A phenylalanine, set in a strand near leucines from the surrounding loops, marked the oily middle of the site. The target was a DUF4952 domain-containing protein from Burkholderiaceae, possibly just one domain of it, and the binder was a 68-residue miniprotein. All structures and changes in binding were computed, and none was confirmed by measurement.

Target sequence: MKWLVNAMLSCCLAVVSAGTTSHAGETSNVHAKTVQRQPSLACGNHCDERPEPPLSCGDYLKQIGRQHWKLTFLKCKPVMMDAPKIPGFEAIYRVDGSHLDEVDTWLTTWADWKRLRFSCCQWDAPEGFYRDKSGSEYIINMGADAYVNGHMIDQRKDFAKLPFAILTVTHYLYSP

Starting binder: MKKMSYEENKKEYERLLKKYRKMAKEAGDENAATMADLIEEFVVDTGGNYEKAVDILRKLIKSLEKQQ

Folding the sequences together gives this model.
């Protein structure tokens, strides 16, 4: 609950919400084991073989070659940006707390990602950004409810005490 | 790609939306069915931006065809 909406309100009470907007619980998202280089093919007659933008719902991290083995793909769903109304698809992944620091750091190796911060009462970060080889743009978000079993988990060294975090990768189908 | 009139885009939008919904139904793809509804909402919200809706639907249909 809190970490989706209430992060912006700086409230110390937080509940992980489940559902389409929350992406919590059932939701959750590629590894960037190395700096991804294009295939040896120059953009000559193989430019058309670059990854297609993901214009159907799916595991976007896998499709763009940014998998991480500690991510569990949960589902993809259609979403609508609220203002302006722009339809898109959102891939949802789960990260166990025991691997959260590793995944958080890994995101910085390939995306414009600022790493999680504690802000009462959740862990979150400014939206991340990635543009793939096809020019498709992805919005990256990750967060976790910091309030667990009556205790506030407010230190990165204690991430393993968090049950999980939710990572989302969103691709909007129209850029205003 | 040739430039189409407002009315031509509206007609093409209606055709493509129907085709995409049919493809979604035949594939049992609930996400595609929901996306069709969201595109319809986009068209309403934009006051009839059929040209962009046609562009989006063509890409969605092509993508769905590749999965078959």
């Amino acid at each position: 609950m809190k970490w989706l909406v209430n992060a912006m309100l700086s409230c110390c009470l937080a509940v992980v919400s489940a559902g389409t907007t929350s992406h919590a619980g059932e939701t959750s998202n590629v590894h960037a084991k190395t700096v991804q280089r294009q295939p040896s093919l120059a953009c000559g007659n193989h430019c058309d073989e670059r990854p297609e933008p993901p214009l159907s719902c799916g595991d976007y991290l896998k499709q763009i070659g940014r998998q991480h083995w500690k991510l569990t793909f949960l589902k993809c769903k259609p979403v609508m940006m609220d203002a302006p109304k722009i339809p898109g698809f959102e891939a949802i992944y789960r990260v166990d707390g025991s691997h959260l620091d590793e995944v958080d750091t890994w995101l910085t190796t390939w995306a414009d990602w600022k790493r999680l911060r504690f802000s009462c009462c959740q862990w979150d970060a400014p939206e991340g950004f990635y543009r793939d080889k096809s020019g498709s743009e992805y919005i990256i978000n990750m967060g976790a409810d910091a309030y667990v079993n009556g205790h506030m988990i407010d230190q990165r060294k204690d991430f393993a005490k968090l049950p999980f975090a939710i990572l989302t990768v969103t691709h909007y189908l129209y850029s205003p | 790609m040739k430039k189409m009139s407002y009315e031509e885009n509206k007609k093409e939008y209606e055709r493509l939306l129907k085709k995409y919904r049919k493809m979604a139904k035949e594939a049992g793809d609930e996400n595609a069915a929901t996306m069709a509804d969201l595109i319809e909402e986009f068209v309403v919200d934009t006051g009839g931006n059929y040209e962009k809706a046609v562009d989006i639907l063509r890409k969605l249909i092509k993508s769905l065809e590749k999965q078959q």

The binder's second helix lay along the target's strands, including Pro78, Met80 and Phe89, while its third faced loops carrying Leu55, Ser56, Leu173 and Tyr174. Each variant was compared with the working design, the best so far.

The first variant was N31W/E41Q, both in the second helix. Binder Asn31 had touched target Cys57 and Pro78 and hydrogen-bonded to the Cys76 backbone, while binder Glu41 had rested on target Met80 and formed a salt bridge with Lys85. The complex was predicted to bind far less tightly than the working design. No reliable binding arrangement emerged. The bulky tryptophan, the lost charge or both could have been responsible.

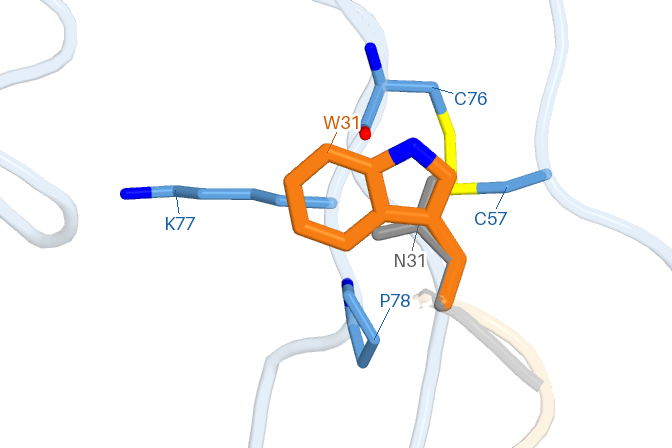
N31W, laid onto the earlier pose near target Cys57, Cys76 and Pro78, with the old side chain gray, the new one orange and target residues blue. Each close-up shows one of several predicted models, with close polar atoms joined by dashes; the text goes by what most predictions agree on, which may be fewer bonds.

D55F changed a third-helix aspartate that had no lasting contact with the target. The modelled interaction was weakened. The phenylalanine found no steady partner either, so the contacts did not explain the loss.

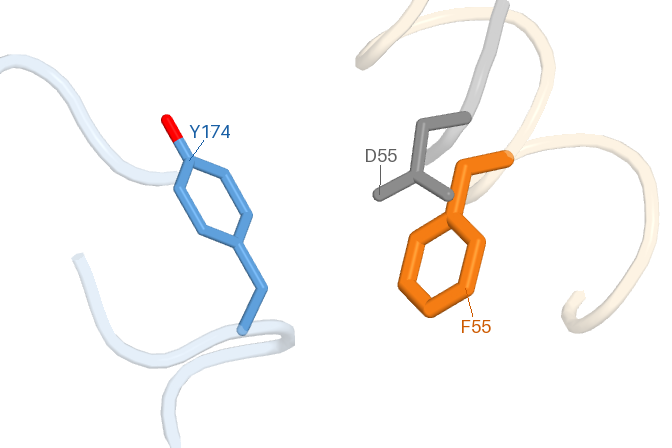
D55F, shown with target Tyr174.

D45E lengthened a second-helix acid that had leaned on target Lys85. The computed complex seemed about as tightly bound as before. Glutamate kept the same charge and partner, suggesting that either length fitted. The edit was not retained.

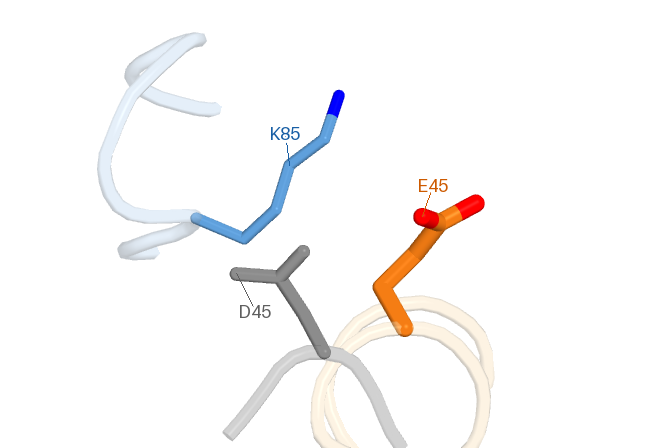
D45E, shown with target Lys85.

K59M replaced a third-helix lysine that had lain against target Leu55. The predicted outcome was a loss. Methionine still touched Leu55, leaving no obvious explanation in the contacts, although the lysine's charge may have been useful near target Glu52.

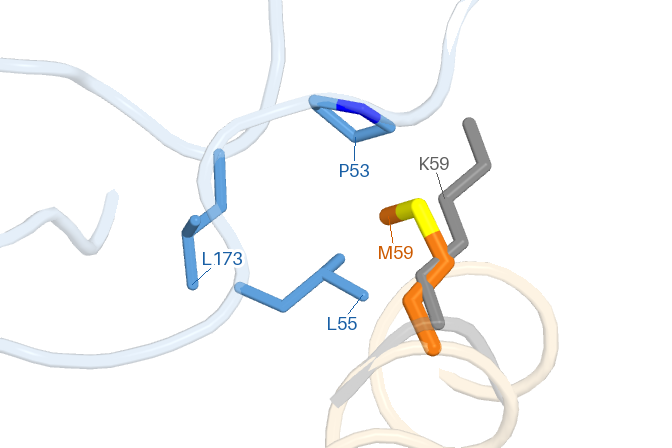
K59M, shown with target Pro53, Leu55 and Leu173.

M35K/K62Y altered both contacting helices. Binder Met35 had nestled among target Pro87, Gly88, Phe89 and Leu173, and binder Lys62 had formed a salt bridge with target Glu52. This variant was expected to bind much less tightly, and it could not be placed on the target with confidence. Burying a charge in an oily patch is usually costly, but the salt bridge was removed too, so the effects could not be separated.

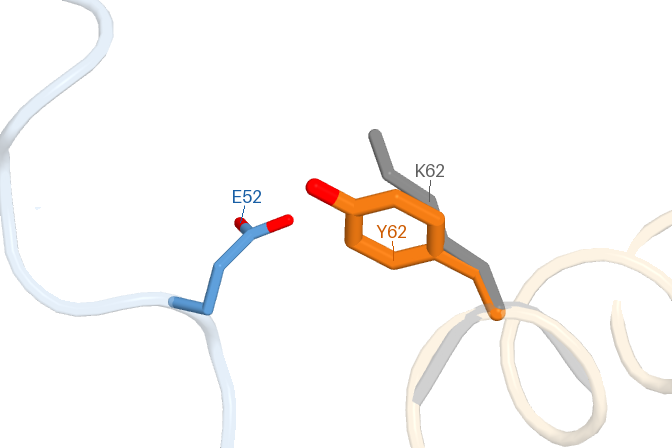
K62Y, laid onto the earlier pose beside target Glu52.

L60K changed a third-helix leucine that had sat against target Leu55, Phe89 and Leu173. In the model, the interaction was greatly weakened, and no dependable arrangement remained. These nonpolar neighbours probably offered nothing to repay a lysine for shedding its water.

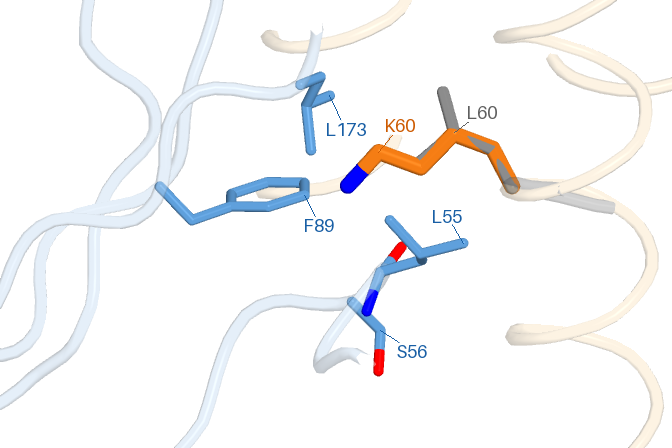
L60K, laid onto the earlier pose near target Leu55, Phe89 and Leu173.

Q67E, at the end of the third helix, replaced a glutamine that had hydrogen-bonded to target Ser56. The modelled complex seemed more tightly bound, and this became the working design. Glutamate kept the hydrogen bond. A charged acceptor may have suited the serine better in this setting, though the partner was unchanged.

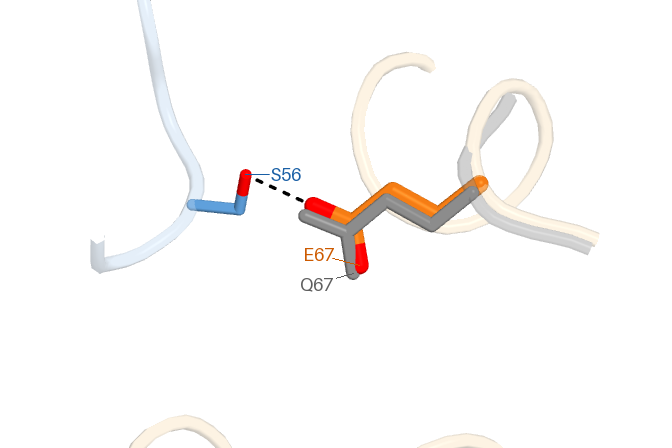
Q67E, shown with target Ser56.

N31H put a ring in place of the binder asparagine that had met target Cys57, Pro78 and the Cys76 backbone. The computed result was a large loss. Histidine touched only Pro78, giving up Cys57 and the hydrogen bond. A rigid ring probably fitted this corner less well than a small amide.

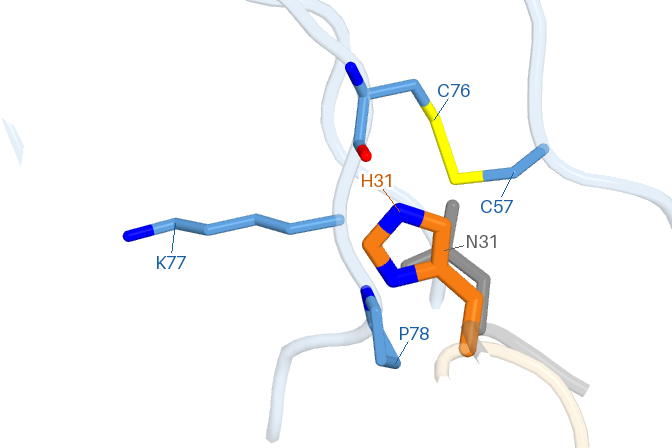
N31H, shown with target Cys57, Cys76 and Pro78.

S63H enlarged a third-helix serine that had touched target Leu55. The complex was predicted to bind more tightly than the working design, and the edit was carried forward alongside Q67E. Histidine kept the Leu55 contact and also reached target Ser56, lying against it and forming a hydrogen bond. Its longer reach and polar ring probably suited a loop where oily and polar residues stood side by side.

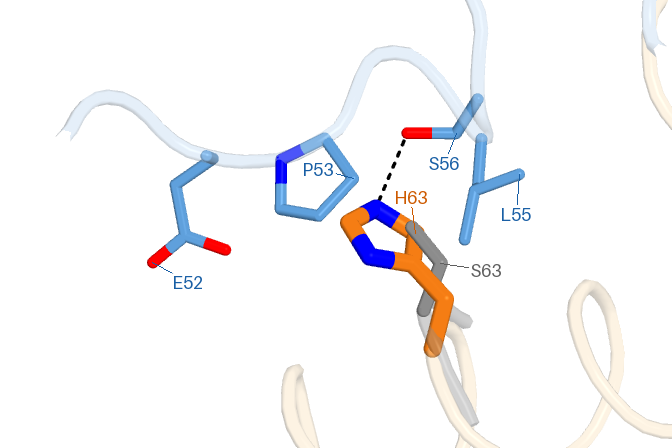
S63H, shown with target Pro53, Leu55 and Ser56.

N31Q/E67M came next. Binder Asn31 still touched target Cys57 and Pro78, though it no longer showed the backbone hydrogen bond, and binder Glu67 was bonded to target Ser56. The predicted interaction was roughly preserved, and neither edit was kept. Glutamine held the asparagine's contacts, methionine found no steady partner, and binder Lys66 gained a salt bridge with target Glu52. Gains and losses may have cancelled.

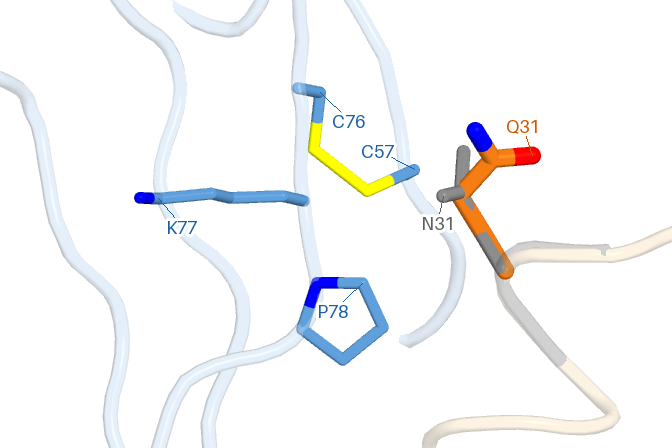
N31Q, shown with target Cys57, Cys76 and Pro78.

H63V replaced the binder histidine that had spanned target Leu55 and Ser56. The computed complex seemed far more loosely bound. Valine touched only Leu55, as serine had, supporting the inference that reaching Ser56 mattered. Valine's branched shape is also less comfortable in a helix, which may have added to the cost.

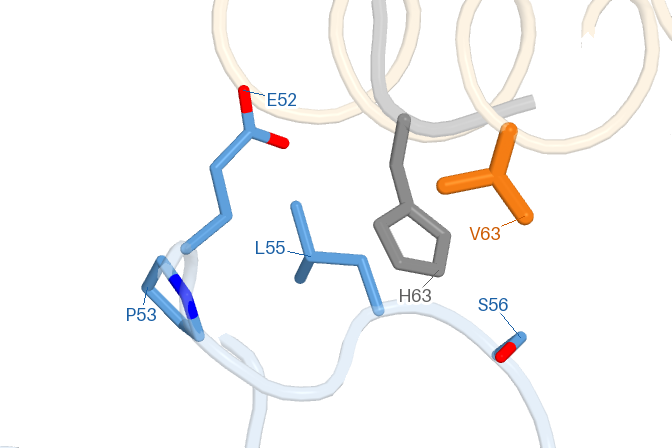
H63V, shown with target Pro53, Leu55 and Ser56.

F42E/L60F changed binder Phe42, which had rested on target Pro87 and Tyr174, and binder Leu60, then touching target Leu55 and Leu173. The predicted outcome was essentially no change, and the working design stood. Glu42 kept only Pro87, while Phe60 added target Phe89 to the leucine's partners. Nearby contacts shifted: binder Met35 and Ile56 left target Leu173, and binder Lys59 traded target Leu55 for a salt bridge with Glu52. Binder Leu38 and Ile56 reached target Pro87 and Pro53, respectively. The oily patch apparently accepted a larger nonpolar residue, at least in this pairing.

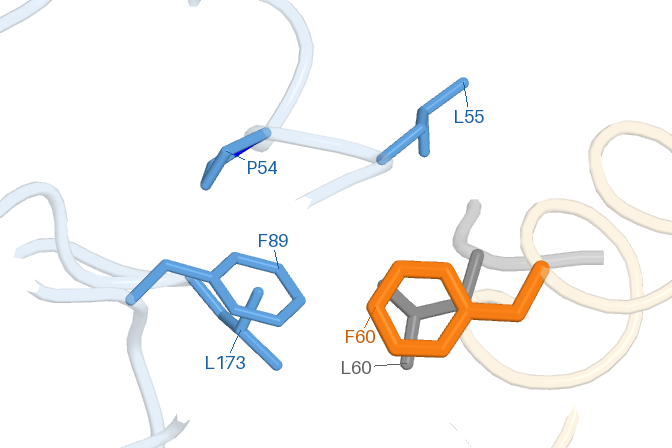
L60F, shown with target Leu55, Phe89 and Leu173.

K52M replaced a third-helix lysine that had lain on target Tyr174. The complex was expected to bind far less tightly than the working design. Methionine still touched the tyrosine, but binder Leu60 lost target Leu173 and binder Glu67 lost its hydrogen bond to target Ser56. Lysine can attract an aromatic ring through its positive charge, and removing that charge may have let the helix shift.

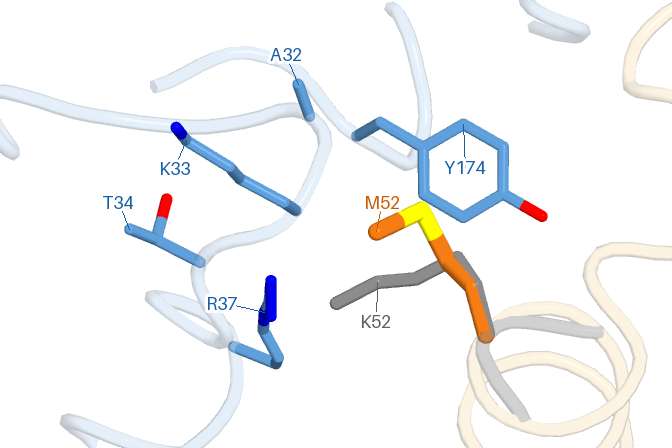
K52M, with the old binder laid onto the new pose, near target Tyr174, Ala32, Lys33, Thr34 and Arg37.

D45E/E67Q revisited binder Asp45, which touched target Lys85, and binder Glu67, which bonded to target Ser56. The modelled interaction was strengthened, and this became the working design. Glu45 stayed on Lys85, binder Phe42 now reached that lysine too, and Gln67 only grazed Ser56. Neither edit could be credited alone: earlier, D45E had been neutral and Glu67 had been favored. Perhaps His63, now bonded to Ser56, had made the glutamate dispensable.

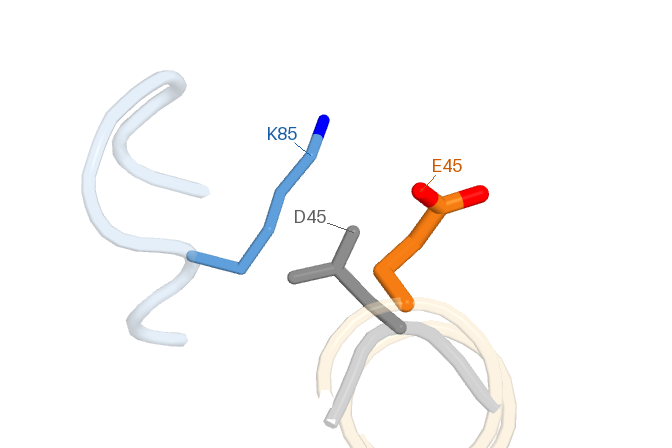
D45E beside target Lys85, in the D45E/E67Q variant.

N31D/E45P changed binder Asn31, against target Cys57 and Pro78, and binder Glu45, against target Lys85. The computed complex seemed more loosely bound. Both new residues kept those partners, but binder Met35 lost a contact with target Pro78. Either the added charge at position 31 or a helix-disrupting, uncharged proline could have been the cause.

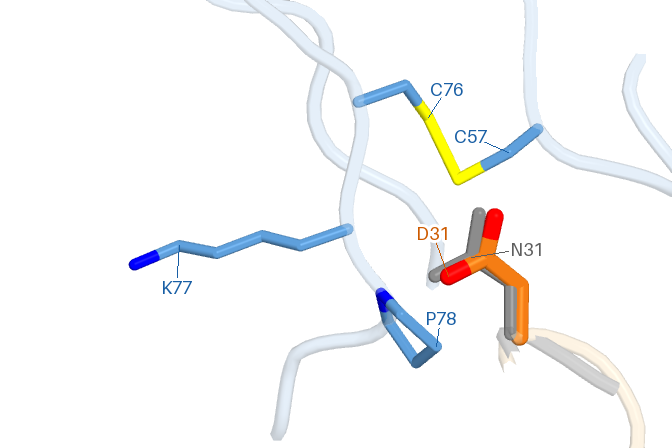
N31D, shown with target Cys57, Cys76 and Pro78.

The best design overall was therefore D45E/S63H, with position 67 back to glutamine. It was predicted to bind far better than the start, with a confidently modelled interface.

Final binder: MKKMSYEENKKEYERLLKKYRKMAKEAGDENAATMADLIEEFVVETGGNYEKAVDILRKLIKHLEKQQ

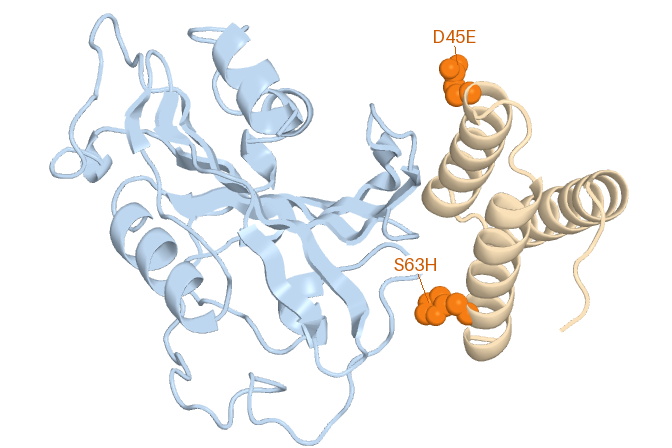
The final complex, with the target pale blue, the binder pale orange and side chains that differ from the start as orange spheres.

The predictions favored a nonpolar core, with binder Met35, Leu38, Ile56 and Leu60 covering the target surface around Pro78, Phe89 and Leu173, although only positions 35 and 60 were varied. Around that core, they favored histidine at binder position 63 to reach target Ser56, an amide at 31 beside target Cys57 and Pro78, and lysines at 52 and 59 against target Tyr174 and Leu55. The best design also kept acids at 41 and 45 near target Lys85, while the preference at 67 appeared to depend on context. The predictions argued against a positive charge in the core, a ring at 31, valine at 63, methionine in place of either lysine, and a phenylalanine at 55 with nothing on the target to rest against.